# Side-chain changes in a minibinder against 3-hydroxyacyl-ACP dehydratase

The target, 3-hydroxyacyl-ACP dehydratase from Bacteroidota: MGILDLVIAEGGALKQFIPQRNPIIMVERLHLAEGGKTISSLTIMPDNIFCKDGFLEEPGLIENIAQTAALGVGYAYSNQSKNVPTGYIGAIQKLTIHKLPKSNSVICTEVNVEHEVFNTTLINGKISCEGEILVECSMKIFLDEKK

The starting 72-residue binder: MKYNVKDVYRIILHNKDGKEYKIKAFDKDGKLLFEIKAKDEEDFRRKIRELLEELRKAGKSFRDLEILVVIN

The predicted pose of the binder on its target:
């Protein structure tokens, strides 16, 4: 039984955890959110705004990772009855793209928090498809919270 | 060329559940370069794709940009 068989929240239910909406939401299902680890998945539709020539391109990958990180924070805050973040900014520290994922495939994104300092969270993200790691990223996330 | 993207450093995509669709582009100093309003989701999708294409034509690397803050 794989991690993707357990779905904590999906589709419209994700609106309660992150501020992004169509067409810029880049996460579809939440599978795990605990201990600084978040796992999400996304079916890459051919009409995704960040798809070009049948592939999800770099801005879509960056957003998928950033939104997976935000999803983990929003889920945790919701469980603590805290206001979820209303926005965020992602700044790339390191990005390695081994292969762009094809449209119509399902990507699995794992984010791990490395450090939290003040309003900044350093995360490592990995995107895989069918067990193959396609993208590795280190990113700073700056969260904007409602008071 | 539809948008002058030469100095673009940060792009903010603002989407409020069908009520407001906006793109704001800023330079490194936080100066607003241009703002794009869209009337609906389909128009927003088209305008985002146009902006991304202009960035590609200008040779801008997406890893050197701060793309996507969503304010609801």

The site comprised target loops at P19–I24 and P46–K52, a stretch running from E57 into the helix bearing E63, and a strand carrying I89. The binder met it with strand 1, helix 1, the loop containing F62 and R63, and strand 4. All structures and binding effects here were computed, and none was measured.

Each candidate was compared with the baseline, the best design up to that point. Residues belong to the binder unless identified as the target's.

## The binder's loops and helix 1

With R63L, the first candidate was predicted to hold the target about as tightly as the starting design. Arginine had formed a salt bridge with target E58 and backbone hydrogen bonds involving target E58 and L95. Leucine simply packed against both, suggesting that these polar links were replaceable. The baseline stood.

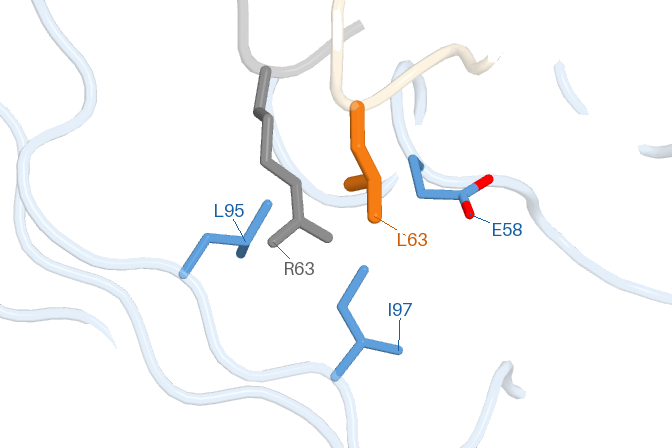
R63L beside target E58, L95 and I97, with the old side chain gray, the new one orange and target residues blue. Dashes in these pictures mark polar contacts in a single prediction; the description keeps to bonds found in a majority of the models.

For G18E, the computed binding was essentially unchanged. The loop glycine had made no steady contact, whereas glutamate paired with target K15 and lay against target R21. The gain may have been offset by the cost of stripping water from charged groups, and the change was set aside.

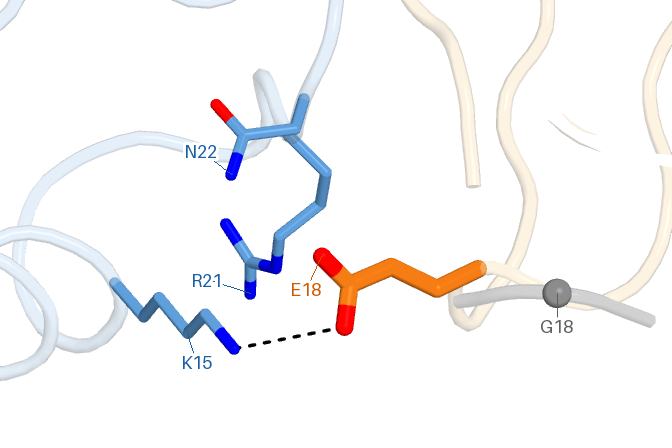
G18E near target K15, R21 and N22.

E41K with E66T was expected to weaken the complex. On helix 1, lysine kept the glutamate's contact with target P23 but lost target N22. On strand 4, threonine traded a faint contact with target G90 and A91 for packing on target I89. Neither effect was isolated, and both changes were dropped.

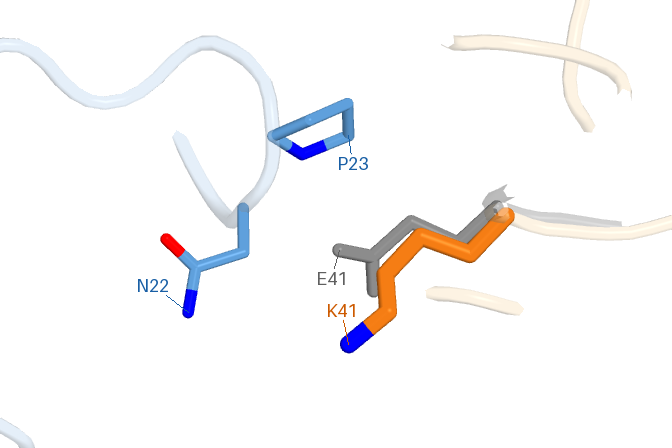
E41K next to target N22 and P23.

## Strand 4 and the preceding loop

V69A with I71A gave much tighter predicted binding. V69 had rested on target I89, whereas A69 formed backbone hydrogen bonds with target Q20 and E63 and packed on target I24 and E63. A71 settled on target P19, where isoleucine had only grazed target T86 and G87. L13 and I67 also reached target F50. The smaller side chains probably let strand 4 seat more closely, and the pair entered the baseline.

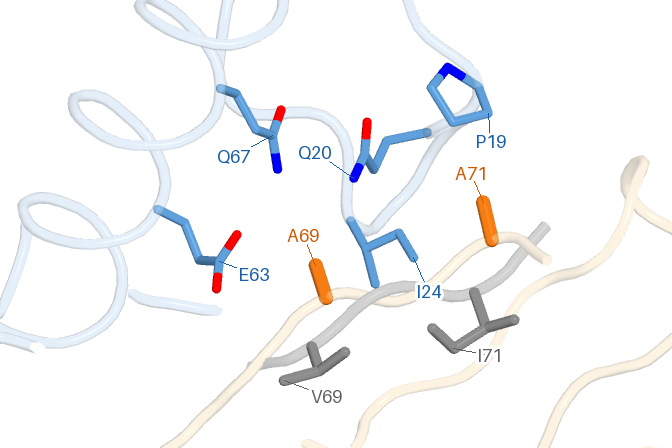
V69A and I71A among target P19, Q20, I24, E63 and Q67, with the old binder laid onto the new pose.

For F62N, modelled binding fell far below the baseline. Asparagine still touched target P59, as phenylalanine had, and added target E58, but R63 lost its salt bridge and packing with that glutamate. A small polar amide was probably a poor cover for the proline's nonpolar ring. F62 was retained.

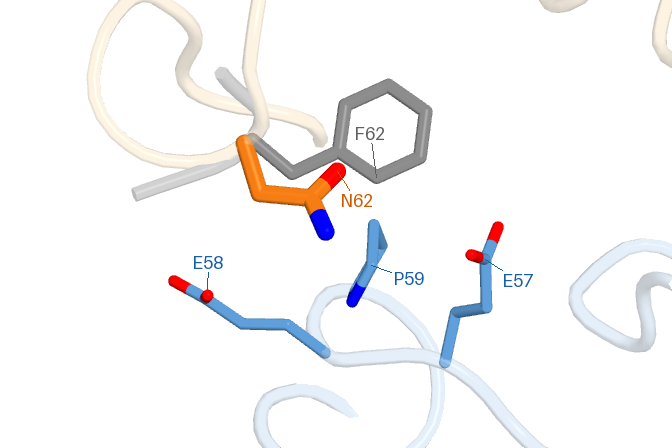
F62N beside target E57, E58 and P59.

V70T with A71N was expected to weaken the complex greatly and was rejected. Position 70 remained marginal to the interface, position 71 still lay on target P19, and R63 lost its packing on target E58. These small shifts explained little, although burying polar groups without partners could have been costly.

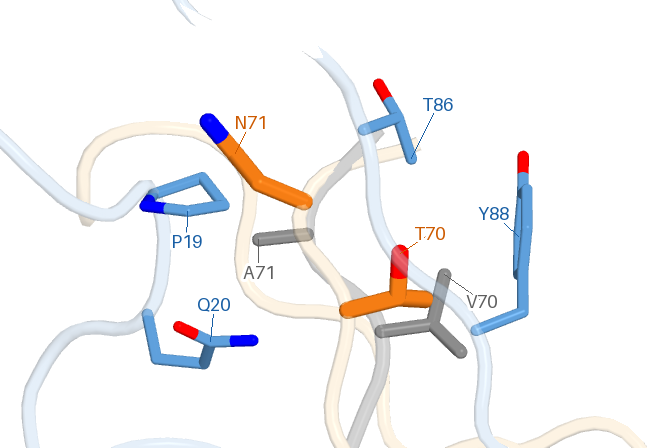
V70T and A71N near target P19, Q20, T86 and Y88.

## Strand 1, helix 1 and neighboring positions

G18E with E53D made the binder grip more tightly in the prediction, and both were carried forward. E18 again added a salt bridge to target K15 and packing on target R21, while the shorter D53 preserved the helix's salt bridge to target K52. G18E alone had been neutral, but on an earlier baseline, so the gain could not be assigned to either change.

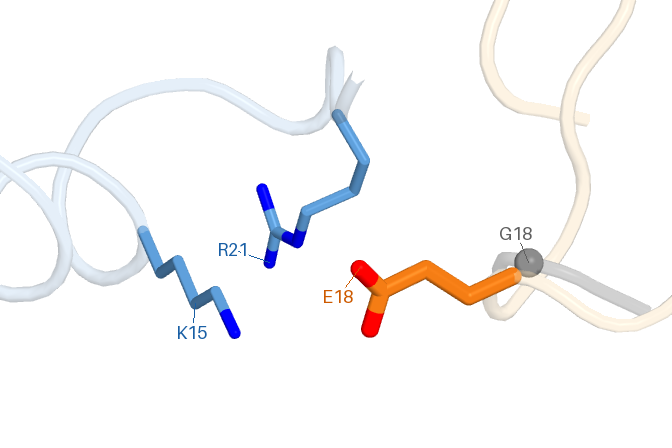
G18E beside target K15 and R21.

For N15A with F62W, computed binding stayed level with the baseline. Alanine on strand 1 lost the hydrogen bond to the backbone of target N22 but kept touching target I24. Tryptophan retained target E58 and P59 and extended to target E57, consistent with room for a large hydrophobic group. Neither was adopted.

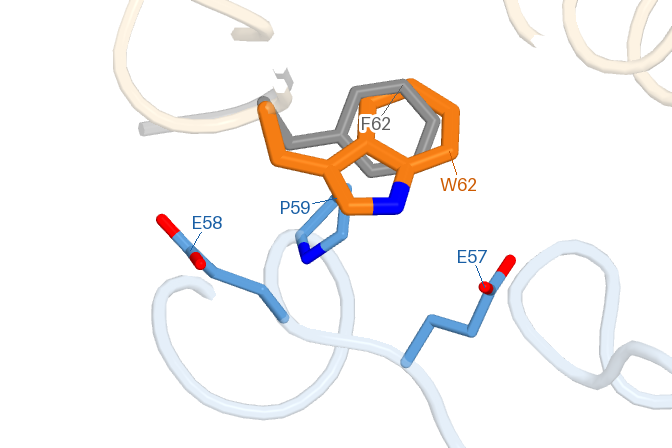
F62W against target E57, E58 and P59.

R45M was expected to leave the complex about as stable, and was not kept. Methionine preserved the helix's packing on target P23 and I49 while giving up arginine's hydrogen bond to the backbone of target D47. The aliphatic part of the side chain therefore seemed to matter more than its charged tip.

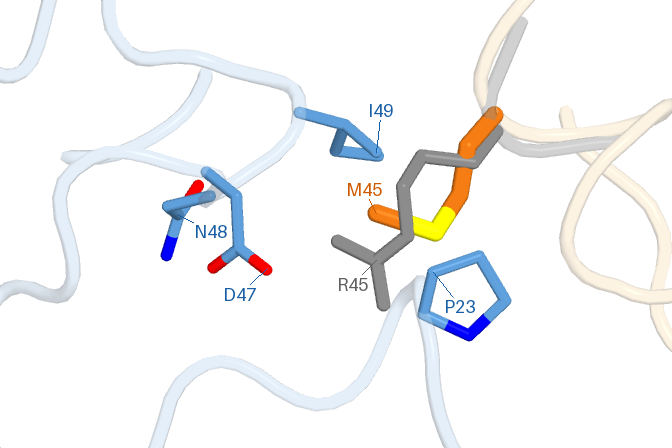
R45M among target P23, D47, N48 and I49.

R10I with L52F made predicted binding much weaker, and the baseline stood. Position 10 on strand 1 had no steady target contact in either form, and position 52 on helix 1 packed on target F50 in both. The contacts did not account for the loss.

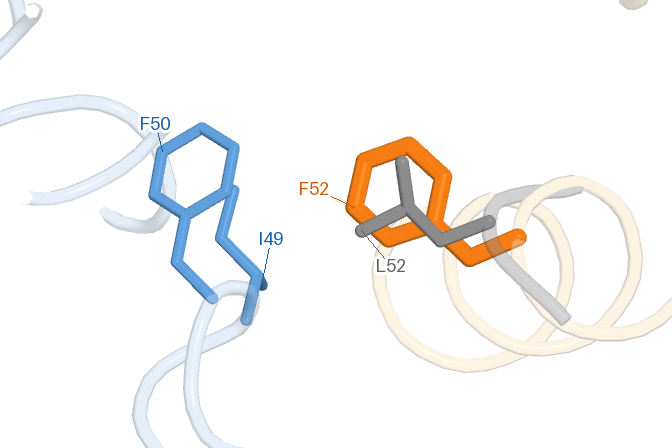
L52F beside target I49 and F50.

For L13W with A71G, modelled binding dropped, and the pair was discarded. Tryptophan kept leucine's contacts with target I24 and F50 and added a hydrogen bond to target E63, but glycine only brushed target P19. I67 lost target F50 and P59, and D53 lost its salt bridge. Either tryptophan's bulk or the missing methyl group may have unsettled the fit.

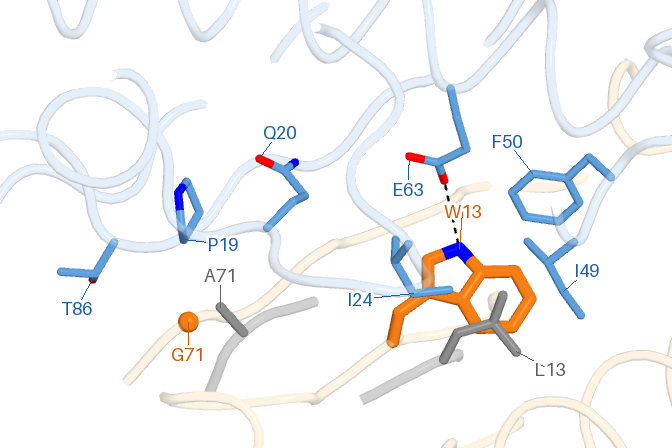
L13W and A71G with target P19, Q20, I24, F50 and E63.

L52F with E66S was expected to weaken the complex and was not retained. Phenylalanine again took over leucine's contact with target F50, while position 66 had no steady target contact before or after. Both candidates carrying L52F had lost ground, suggesting that its rigid ring fitted poorly, although it was never tested alone.

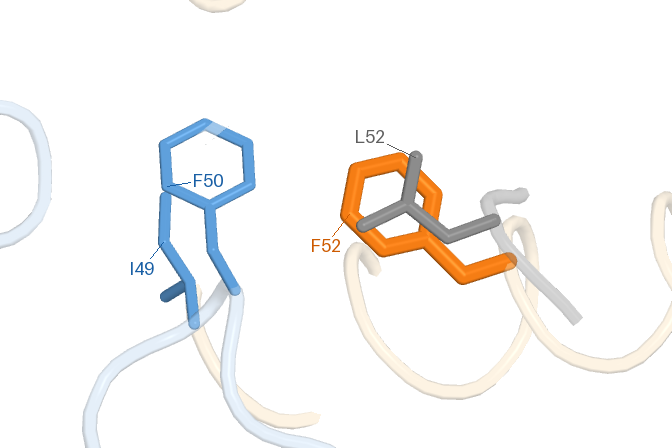
L52F next to target I49 and F50.

## Contacts around the target's loops and helix

I67K with L68M produced far looser predicted binding, and both were dropped. Isoleucine on strand 4 had packed on target F50 and P59, whereas lysine only skimmed target I62, E63 and I89. Methionine reached target Y88, where leucine had merely grazed target E63. L13 lost target F50, D53 its salt bridge, and A69 its hydrogen bond to target E63. A charge probably suited this hydrophobic patch poorly.

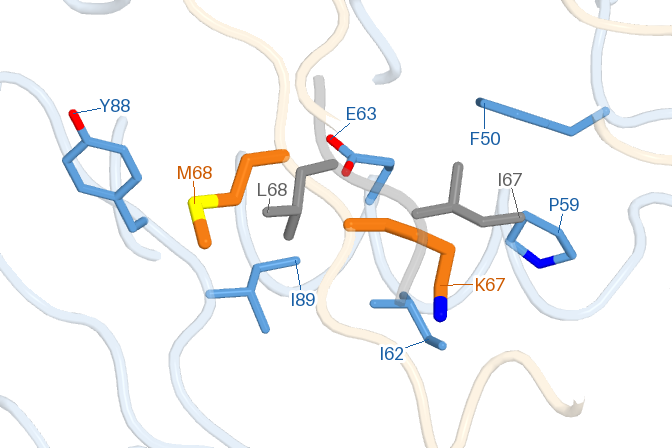
I67K and L68M near target F50, P59, I62, E63, Y88 and I89.

For R56A, computed binding was sharply reduced. Arginine on helix 1 had lain along target K52 and formed a salt bridge with target E57, and alanine made no steady contact. This lone change suggested that arginine's reach, its charge or both were important, so R56 stayed.

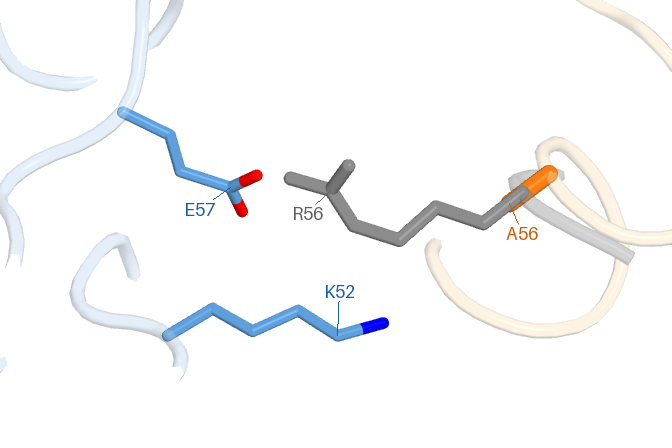
R56A beside target K52 and E57.

N15L was expected to strengthen the complex and joined the baseline. Leucine gave up asparagine's hydrogen bond to target N22 and contact with target I24, packing instead on target R21. E18 switched its salt bridge from target K15 to that same arginine. Leucine may have covered the arginine's hydrocarbon stem, a contact that alanine had not made.

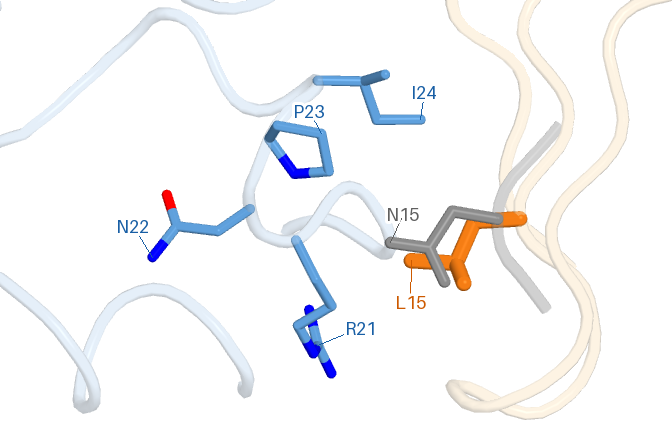
N15L beside target R21, N22, P23 and I24.

I67Y made the binder hold much less tightly in the model, and was rejected. Tyrosine kept target P59 and gained target I62 but lost target F50. L13 also lost target F50, D53 lost its salt bridge, and A69 no longer packed on target E63. The large ring apparently disrupted a cluster that isoleucine had supported.

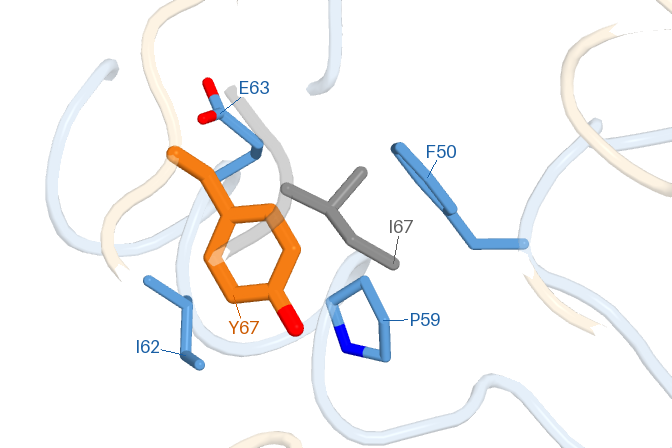
I67Y among target F50, P59, I62 and E63.

For F62L with V70Y, predicted binding roughly matched the baseline, which was kept. Leucine lost target E57 but still covered target P59, suggesting that position 62 needed hydrophobicity more than an aromatic ring. Tyrosine packed on target T86, where valine had only brushed target I24, without a net benefit for the pair.

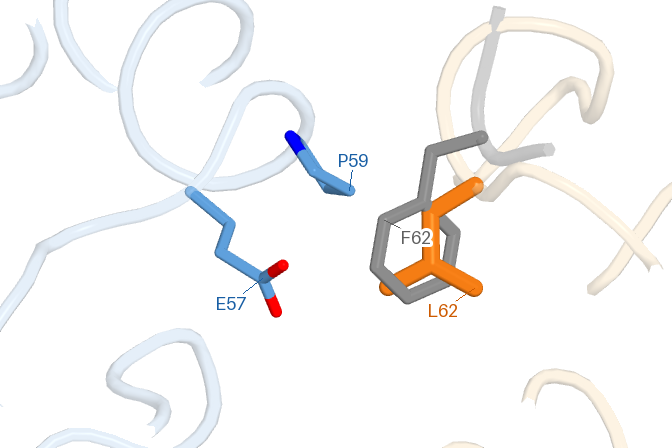
F62L beside target E57 and P59.

I67V with L68G was expected to weaken the complex, and neither was adopted. Valine retained target F50 and P59, but glycine lost leucine's packing on target I89. That loss, greater strand flexibility or valine's smaller volume could each have contributed.

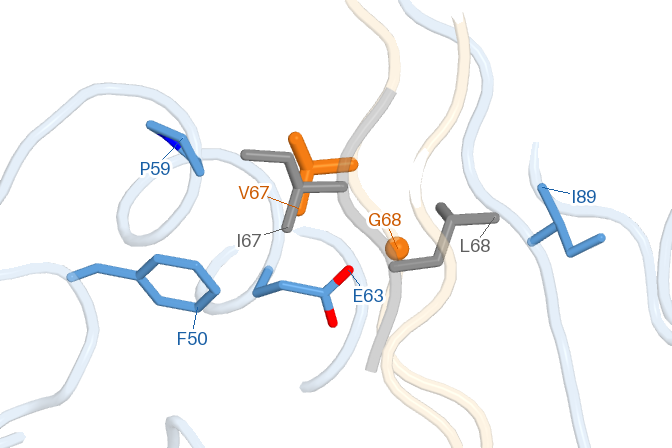
I67V and L68G near target F50, P59, E63 and I89.

## What the target wants from a binder

The best design carried N15L, G18E, E53D, V69A and I71A. It was predicted to bind far better than the starting design, with a confidently modelled interface.

Its sequence was: MKYNVKDVYRIILHLKDEKEYKIKAFDKDGKLLFEIKAKDEEDFRRKIRELLDELRKAGKSFRDLEILAVAN

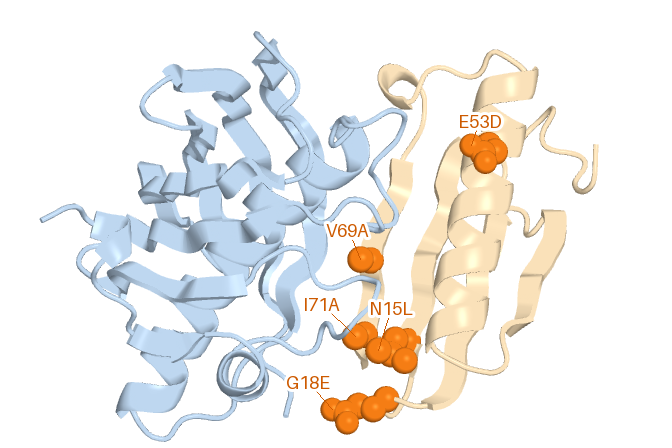
The final complex, with the target pale blue, the binder pale orange and side chains that differ from the start shown as orange spheres.

The predictions favored alanines at binder positions 69 and 71, tested together, with strand 4 hydrogen-bonded to target Q20 and E63 and resting on target P19. They favored aliphatic side chains around target F50, supplied by L13, L52 and I67, and a sizeable hydrophobic residue at 62 over target P59. F44 and I48, never varied, covered target P23, I24 and I49.

Among charged contacts, R56 facing target E57 had the clearest support. The best design also placed L15 and E18 against target R21 and D53 against target K52. The arginines at 45 and 63 could give way to hydrophobic residues that maintained packing.

The predictions argued against asparagine at 62, tyrosine at 67 and truncation of R56. With less certainty, because the changes were paired, they also disfavored lysine at 41 or 67, added bulk at 13 or 52, glycine at 68 or 71, and small polar residues at 70 and 71.